The target is the selenocysteine-specific elongation factor from Actinomycetota, a protein that delivers selenocysteine-charged tRNA to the ribosome. The chain used here may be just one domain of it.

Target sequence: MPVDVLRHRLDLPDRALVEALLRPPLRLRAGRVTAAPGDALPEPVARAVARVRAEYGDRPFQAPEAHRLADLGLGPREIGAAVRAGALLRLADNVVLLPGALDDAVRVLAGLPQPFTLSAARQALDTTRRVAVPLLELLDRRGATRRLPDDAREVVLPPG

Starting nanobody (VHH) sequence: QVQLQESGGGLVQPGGSLRLSCAASGLTSSNFHMSWYRQAPGKERELVATTIGAAGIPQYADSVKGRFTISRDNAKNTVSLQMNSLKPEDTAVYYCNLLRFRGGGSLQYWGQGTQVTVSS

Predicted complex (target, then binder):
Amino acid sequence: MPVDVLRHRLDLPDRALVEALLRPPLRLRAGRVTAAPGDALPEPVARAVARVRAEYGDRPFQAPEAHRLADLGLGPREIGAAVRAGALLRLADNVVLLPGALDDAVRVLAGLPQPFTLSAARQALDTTRRVAVPLLELLDRRGATRRLPDDAREVVLPPG
Amino acid sequence: QVQLQESGGGLVQPGGSLRLSCAASGLTSSNFHMSWYRQAPGKERELVATTIGAAGIPQYADSVKGRFTISRDNAKNTVSLQMNSLKPEDTAVYYCNLLRFRGGGSLQYWGQGTQVTVSS
């Protein structure tokens, strides 16, 4: 869909606002908003990502084992392509989640009493430190969570 | 489609007790979070208590620790909130909330709310 068509449908005054509102998998490319990743994934990689989504979609904080990724044909090159396309999220070497995991994590953590500890977050996410630590660090960098002086954290919610 | 049905609200004297219940229907898995929120007049909605995942690990707001107990029955997909030693500041509409995940996103559902009034 052309950006100007989407701008008109959303009643926005400026096409730059359309760009600011875009989220994966929606991308701006050559004046068009597309639902597919801007770089189309090879079919085997897309199928492998679909398998990950089917197997881990209801447990978004449990990273697939390295051998499972390899079995699906998701080596470093394929994972890199999927990450660039917004189809996977890499937290660390061999720690790969679905891209919705960040928003899902914020929703889970916002449901905790504030502030919360790493231990409470790990339990709430039903995951290991190997996943929880880099996930929380990424949320801190993105401003979704904030570290407090006593090593506790809090969710930074928009007003309202 | 997921639906939430709340019950158990009412009028109670300070120091009294109430038990809220929220039944969820339309679920196909037990991997979800159920929570109670409350909203007093003129205030923002706030978390009261939550159950985490299928294990039902409880977490509480500081203002209710030691007085409220959340419990979950996975066989009935029901969460309950036992509220003891109630205070006038606990007066609010209490909302049940369910958060579930669906491969690349999450879905959130709210009940319609049940009134709890703590008054002499």

The site considered here combines helical residues of the target (R53, G100, A101, D104, R107, V108, G111 and Q123 to L125) with loop residues (G57 to F61, L98, P99, L112, P113 and D126). Both chains are numbered sequentially, so nanobody positions do not follow an antibody numbering scheme. All structures and binding outcomes below come from computation, and none has been measured.

Replacements are always in the nanobody, and each design is built on and compared with the reference, the best sequence up to that point. The first reference is the starting nanobody, which has no reliable modelled position on the target.

Design 1, F101N+R102L+G104H in CDR3, is a poorer predicted binder than the reference. It trades an aromatic ring for an amide, removes a positive charge and puts a side chain on a glycine position. Neither sequence docks reliably, so contacts cannot explain the difference.

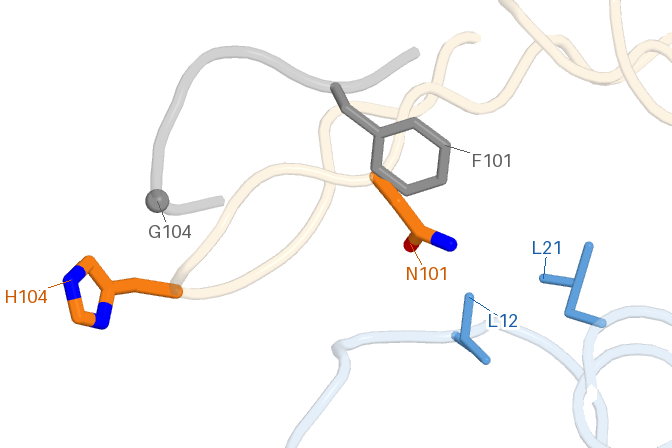
F101N and G104H near target L12 and L21, with the old binder laid onto the new pose, old side chains in gray, new ones in orange and target residues in blue. Here and below, any dashes link polar atoms that lie close in one sampled model; some don't hold up in repeat predictions, and the text doesn't count them.

Design 2 combines H33I in CDR1 with G103V+S106Y in CDR3 and underperforms in silico. All three replacements add hydrophobic character, but the nanobody still has no settled position.

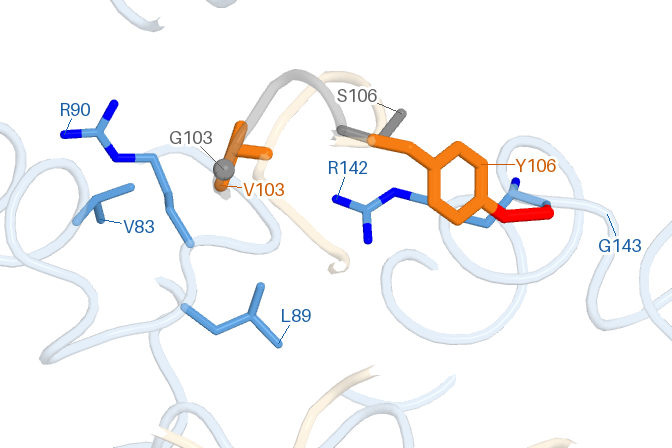
G103V and S106Y with target V83, L89, R90 and R142, the old binder laid onto the new pose.

With I52K+F101S+S106Y, design 3, predicted binding is weaker. A hydrophobic CDR2 residue becomes charged, while CDR3 loses one ring and gains another further along. The placement stays uncertain.

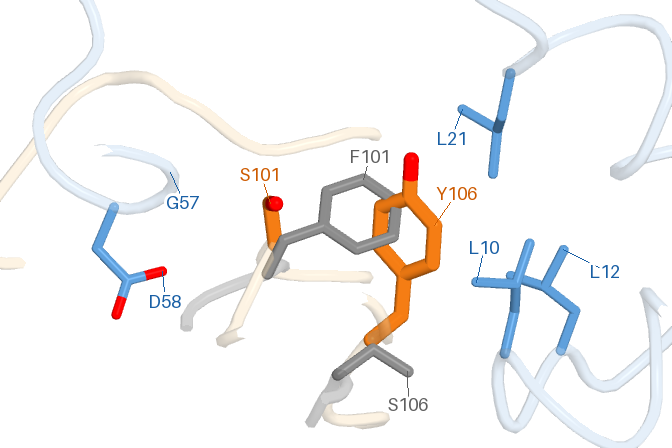
S106Y and F101S with target L10, L12, L21, G57 and D58, the old binder laid onto the new pose.

Design 4, T50L+L99N+G105L, is a poorer predicted binder. It adds leucines to CDR2 and CDR3 and makes the base of CDR3 more polar, without producing a dependable interface.

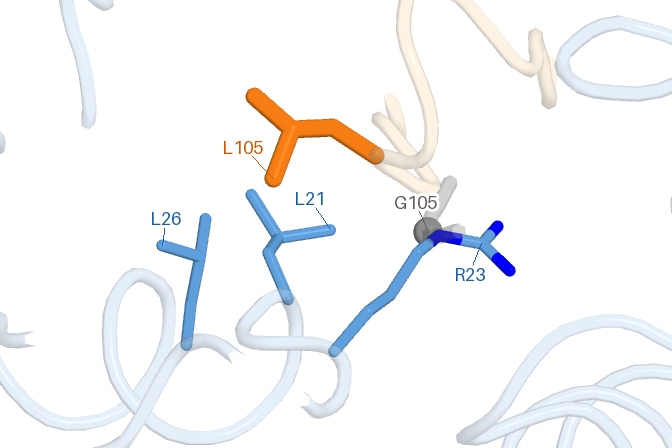
G105L with target L21, R23 and L26, the old binder laid onto the new pose.

Design 5 changes each CDR with N31L+I57T+G103A and underperforms in silico. CDR1 loses an amide, CDR2 gains a hydroxyl and CDR3 gives up a flexible glycine. No contacts can be trusted to separate these effects.

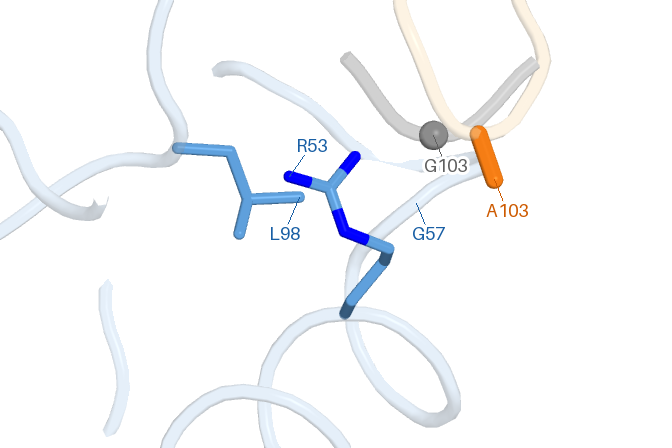
G103A with target R53, G57 and L98.

In design 6, F101W alone makes predicted binding weaker. Enlarging this CDR3 ring is unhelpful in the starting sequence, and the unresolved binding mode leaves the cause open.

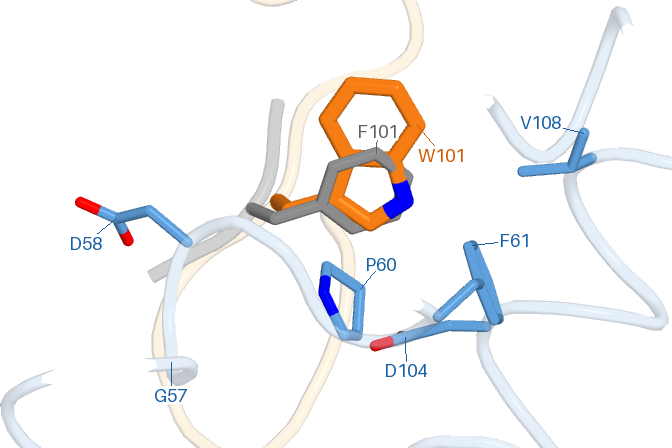
F101W with target P60, F61, D104 and V108.

Design 7, H33Y+G105A+S106I, is a poorer predicted binder. A larger ring in CDR1 and two aliphatic side chains in CDR3 do not anchor the nanobody.

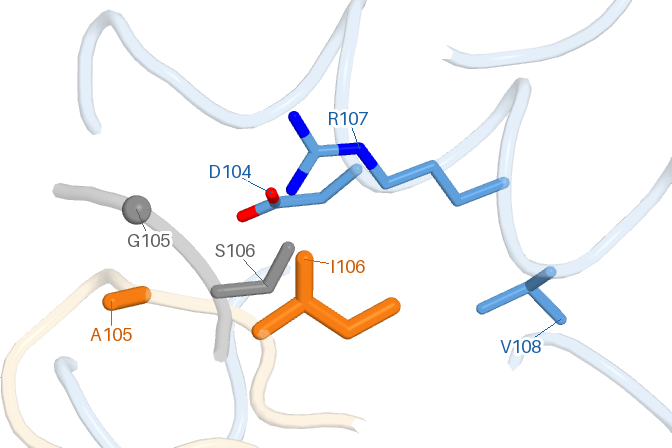
S106I and G105A with target D104, R107 and V108.

R102Y, the only replacement in design 8, underperforms in silico. CDR3 exchanges a positive charge for a neutral aromatic group, but no partner can be assigned to either side chain.

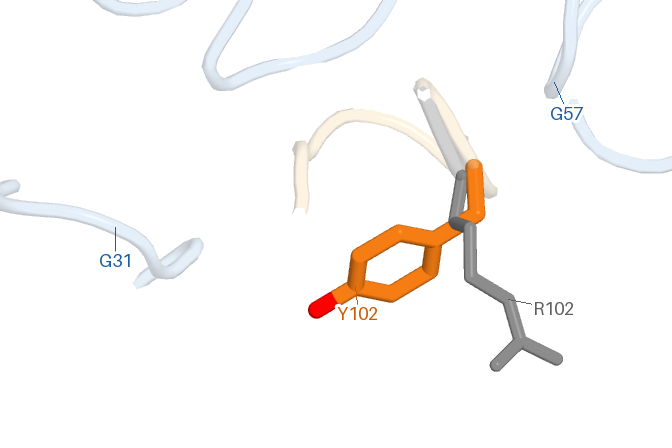
R102Y with target G31 and G57, the old binder laid onto the new pose.

For design 9, H33R+L99W+R102L, predicted binding is weaker. An arginine leaves CDR3, another appears in CDR1, and the base of CDR3 becomes bulkier. The model does not settle on a complex.

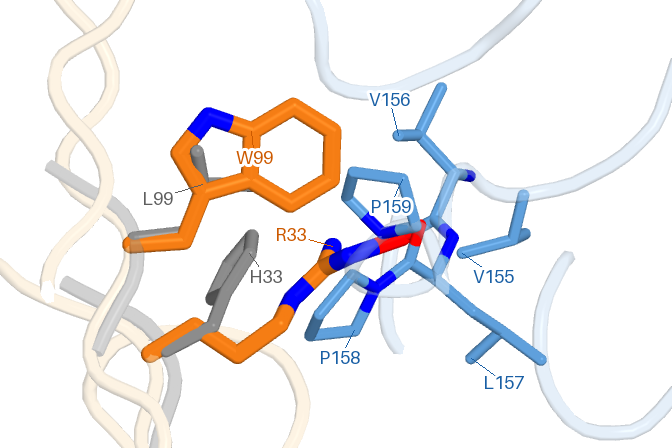
L99W and H33R with target V155 to P159, the old binder laid onto the new pose.

Design 10, F101T+G103N+S106Y, is a poorer predicted binder. It puts small polar side chains in the middle of CDR3 and a tyrosine further along, again with no trustworthy placement.

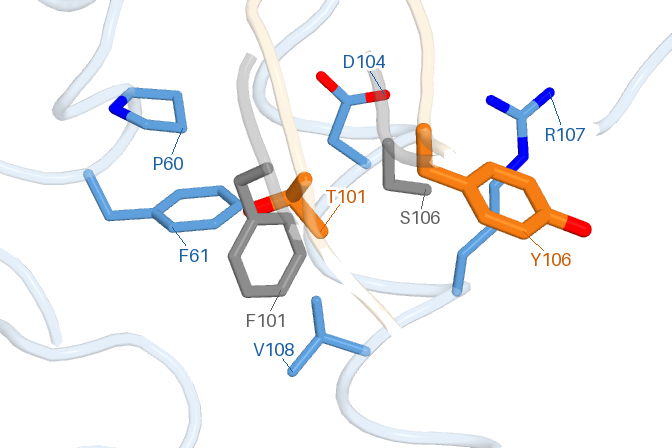
F101T and S106Y with target P60, F61, D104, R107 and V108, the old binder laid onto the new pose.

Design 11, I57M+L99I+S106R, underperforms in silico. Two conservative hydrophobic replacements accompany a new positive charge in CDR3, and the docking is too uncertain to say which matters. The starting sequence remains the reference.

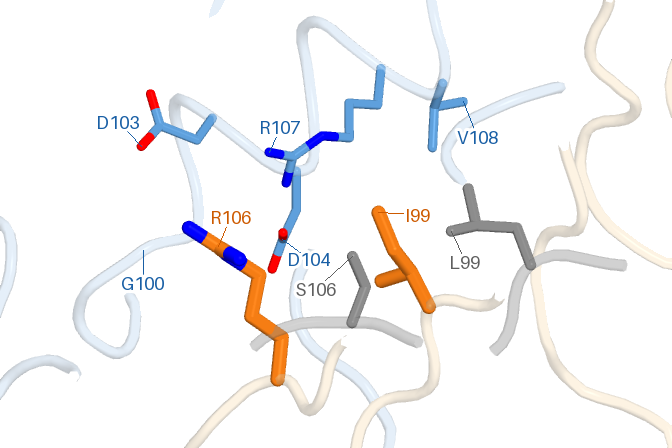
S106R and L99I with target D103, D104, R107 and V108.

Design 12, G104Y, is a far better predicted binder. The nanobody now takes up a defined position, with its new CDR3 tyrosine lying against R53 on a target helix. An aromatic ring suits arginine because it can rest on the aliphatic stem or the flat charged group, which glycine cannot do. The ring plausibly anchors the loop, and replacing one of three consecutive glycines may also limit its motion. Histidine at this position brought no such benefit in design 1, although other replacements came with it.

Elsewhere in this complex, binder H33 rests on target V108, binder L47 meets target G111, and binder R102 forms a backbone-to-backbone hydrogen bond with target G57. G104Y is carried forward in the new reference.

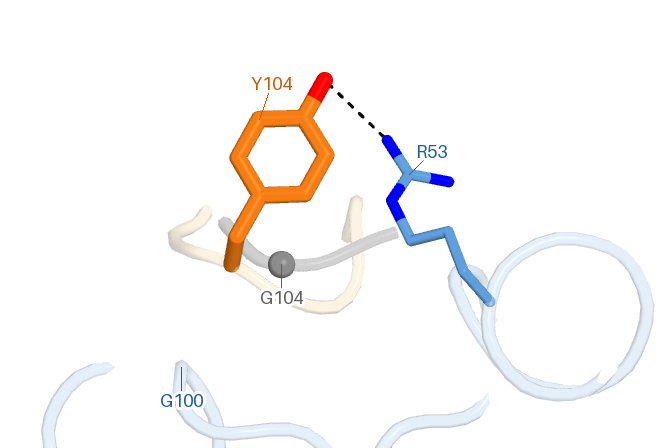
G104Y with target R53 and G100.

With S30R+H33Y+Y104G, design 13, predicted binding is much weaker. The defined placement disappears, taking with it the contacts of binder Y104 with target R53 and binder H33 with target V108. Binder S30 had no consistent partner to lose. Removal of the tyrosine is the likeliest cause, since it reverses the preceding gain, but the two CDR1 replacements may contribute.

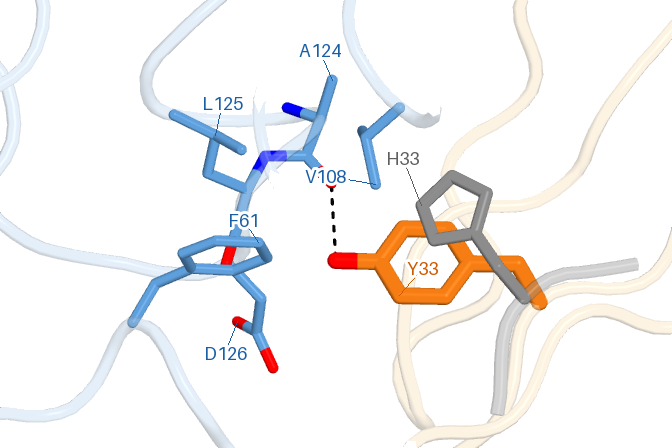
H33Y with target F61, V108, A124, L125 and D126.

Design 14, I57V+R102Y+L107E, outperforms the reference in silico. Binder Y102 keeps the main-chain hydrogen bond with target G57 and adds one from its backbone to target R53. Neither bond needs the tyrosine ring, so any benefit may come from how the loop sits. Binder L107 had no regular contact, whereas E107 grazes target R107, an opposite charge, without forming a salt bridge. Binder position 57 stays clear of the target as either isoleucine or valine.

Binder Y104 also extends its packing to target P99, while binder L47 leaves target G111. The gain cannot be assigned to one replacement, and R102Y alone was unfavorable in the starting sequence. All three are carried forward in the new reference.

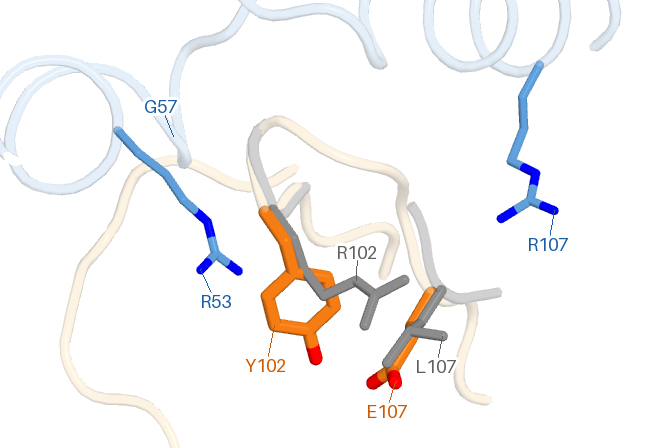
R102Y and L107E with target R53, G57 and R107.

Design 15, H33N+Y102R+Y104G, is a much poorer predicted binder. The smaller binder N33 does not maintain the contact with target V108, and binder R102 only brushes target G57, losing both hydrogen bonds made by Y102. Without its ring, binder position 104 gives up target R53 and P99 and merely skims target G100. Neighboring hydrogen bonds also go, from binder G103 to target G100 and from binder S106 to target R107. This broad loosening fits the idea that Y104 holds CDR3 in place, although its removal is not isolated here.

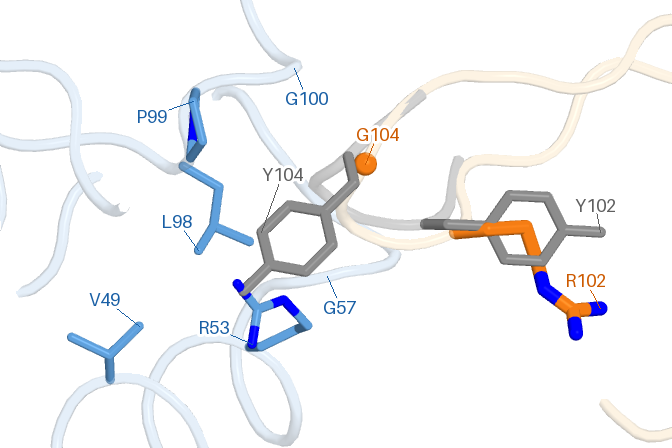
Y104G and Y102R with target R53, G57, L98, P99 and G100.

In design 16, G105P alone makes predicted binding much weaker. Binder G105 makes only glancing contact with target G100 and D104, yet with proline the nanobody no longer docks reliably. Proline restricts the backbone and removes its amide hydrogen, so the loop may need the freedom or small size of glycine next to Y104. The leucine and alanine tried here in designs 4 and 7 are consistent with this, but are weak evidence because they came with other replacements.

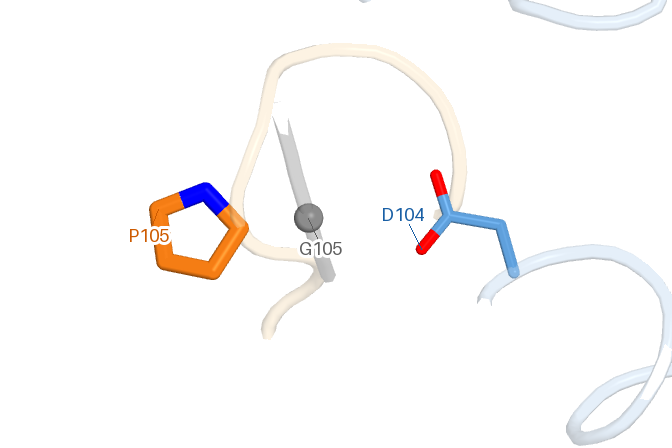
G105P with target D104, the variant laid onto the earlier design's pose.

Design 17, Y102R+Y104G+G105P, underperforms by a wide margin in silico. Binder R102 again trades the two hydrogen bonds for a faint contact with target G57. Binder G104 loses the packing on target R53 and P99, and both it and P105 only graze target D104. Hydrogen bonds from binder N31 to target D58 and from binder G103 to target G100 are lost.

Binder L47 now meets target L112, and the backbone of binder G103 bonds to target R53, but these additions evidently do not compensate. A pose survives despite the proline, so P105 does not rule out docking in every context. Design 14 remains the reference.

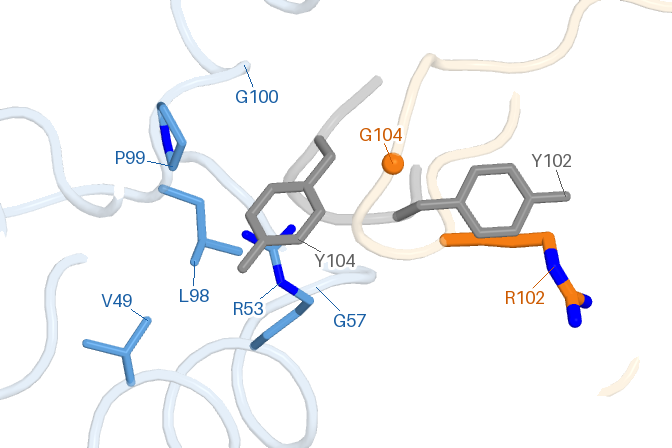
Y104G and Y102R with target V49, R53, G57, L98 and P99.

Design 18, S30R+H33N+Y102R, is a far better predicted binder. The nanobody shifts on the target, and both arginines find acidic partners in its loops. Binder R30 forms a salt bridge with target D126, where serine had no lasting contact. Binder R102 exchanges the backbone bonds of Y102 for a salt bridge with target D58 and a side-chain hydrogen bond to the backbone of target G57. Arginine's long reach and multiple hydrogen-bond donors suit both roles.

CDR1 rearranges as well. Binder T28 and S29 take over from N31 at target D58, with T28 bonding to the aspartate and S29 packing against it and bonding to its backbone. Binder N33 gives up the histidine's contact with target V108, and binder I52 leaves target A124.

H33N+Y102R also appeared in design 15, so their effect seems to depend on keeping Y104, adding R30, or both. The salt bridges are a plausible source of the gain, but no replacement is isolated. All three are kept.

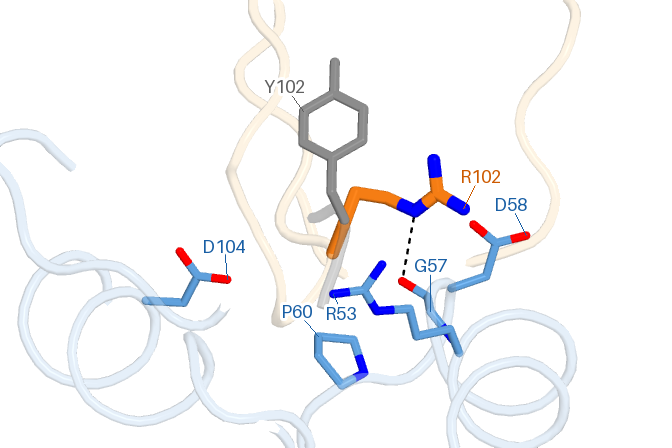
Y102R with target R53, G57, D58, P60 and D104.

Design 18 is the best overall, with a confidently modelled interface and far stronger predicted binding than the starting nanobody. It differs from the start by S30R+H33N+I57V+G104Y+L107E, with position 102 back to its original arginine.

Final sequence: QVQLQESGGGLVQPGGSLRLSCAASGLTSRNFNMSWYRQAPGKERELVATTIGAAGVPQYADSVKGRFTISRDNAKNTVSLQMNSLKPEDTAVYYCNLLRFRGYGSEQYWGQGTQVTVSS

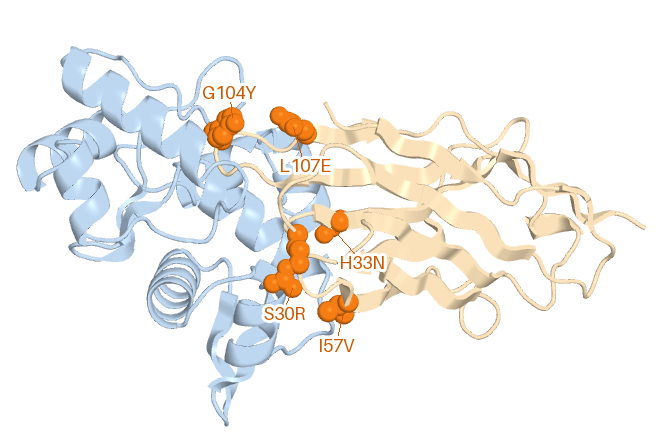
The whole final complex, with the target in pale blue, the binder in pale orange and the side chains that differ from the start as orange spheres.

Against this target, the predictions most clearly favor tyrosine at binder position 104, which packs on target R53 and, in the final complex, L98. They also favor glycines on either side: binder G105 appears to permit the loop's shape, and the backbone of binder G103 bonds to target G100, A101 and D104. The target's acidic loop residues are matched by arginines, with binder R100 and R102 at target D58 and binder R30 at target D126. Small hydroxyl side chains add hydrogen bonds, from binder T28 and S29 to target D58 and from binder S106 to target R107.

The remaining interface, supported by the modelled contacts more than by isolated replacements, calls mainly for nonpolar side chains. Binder F101 lies across target D104, R107 and V108, and binder I52 covers target V108 and G111. Binder V57 now reaches target L112 and P113, while the small binder A54 and A55 fit against target D126 and Q123. Among the polar residues, binder N31 rests on target P60 and F61, and binder Q59 bonds to the backbone of target G111. The predictions argue against removing the ring at binder position 104 or placing proline at 105. More tentatively, they disfavor replacing binder F101 or G103, since every design that does so underperforms in silico, though none has a reliable pose.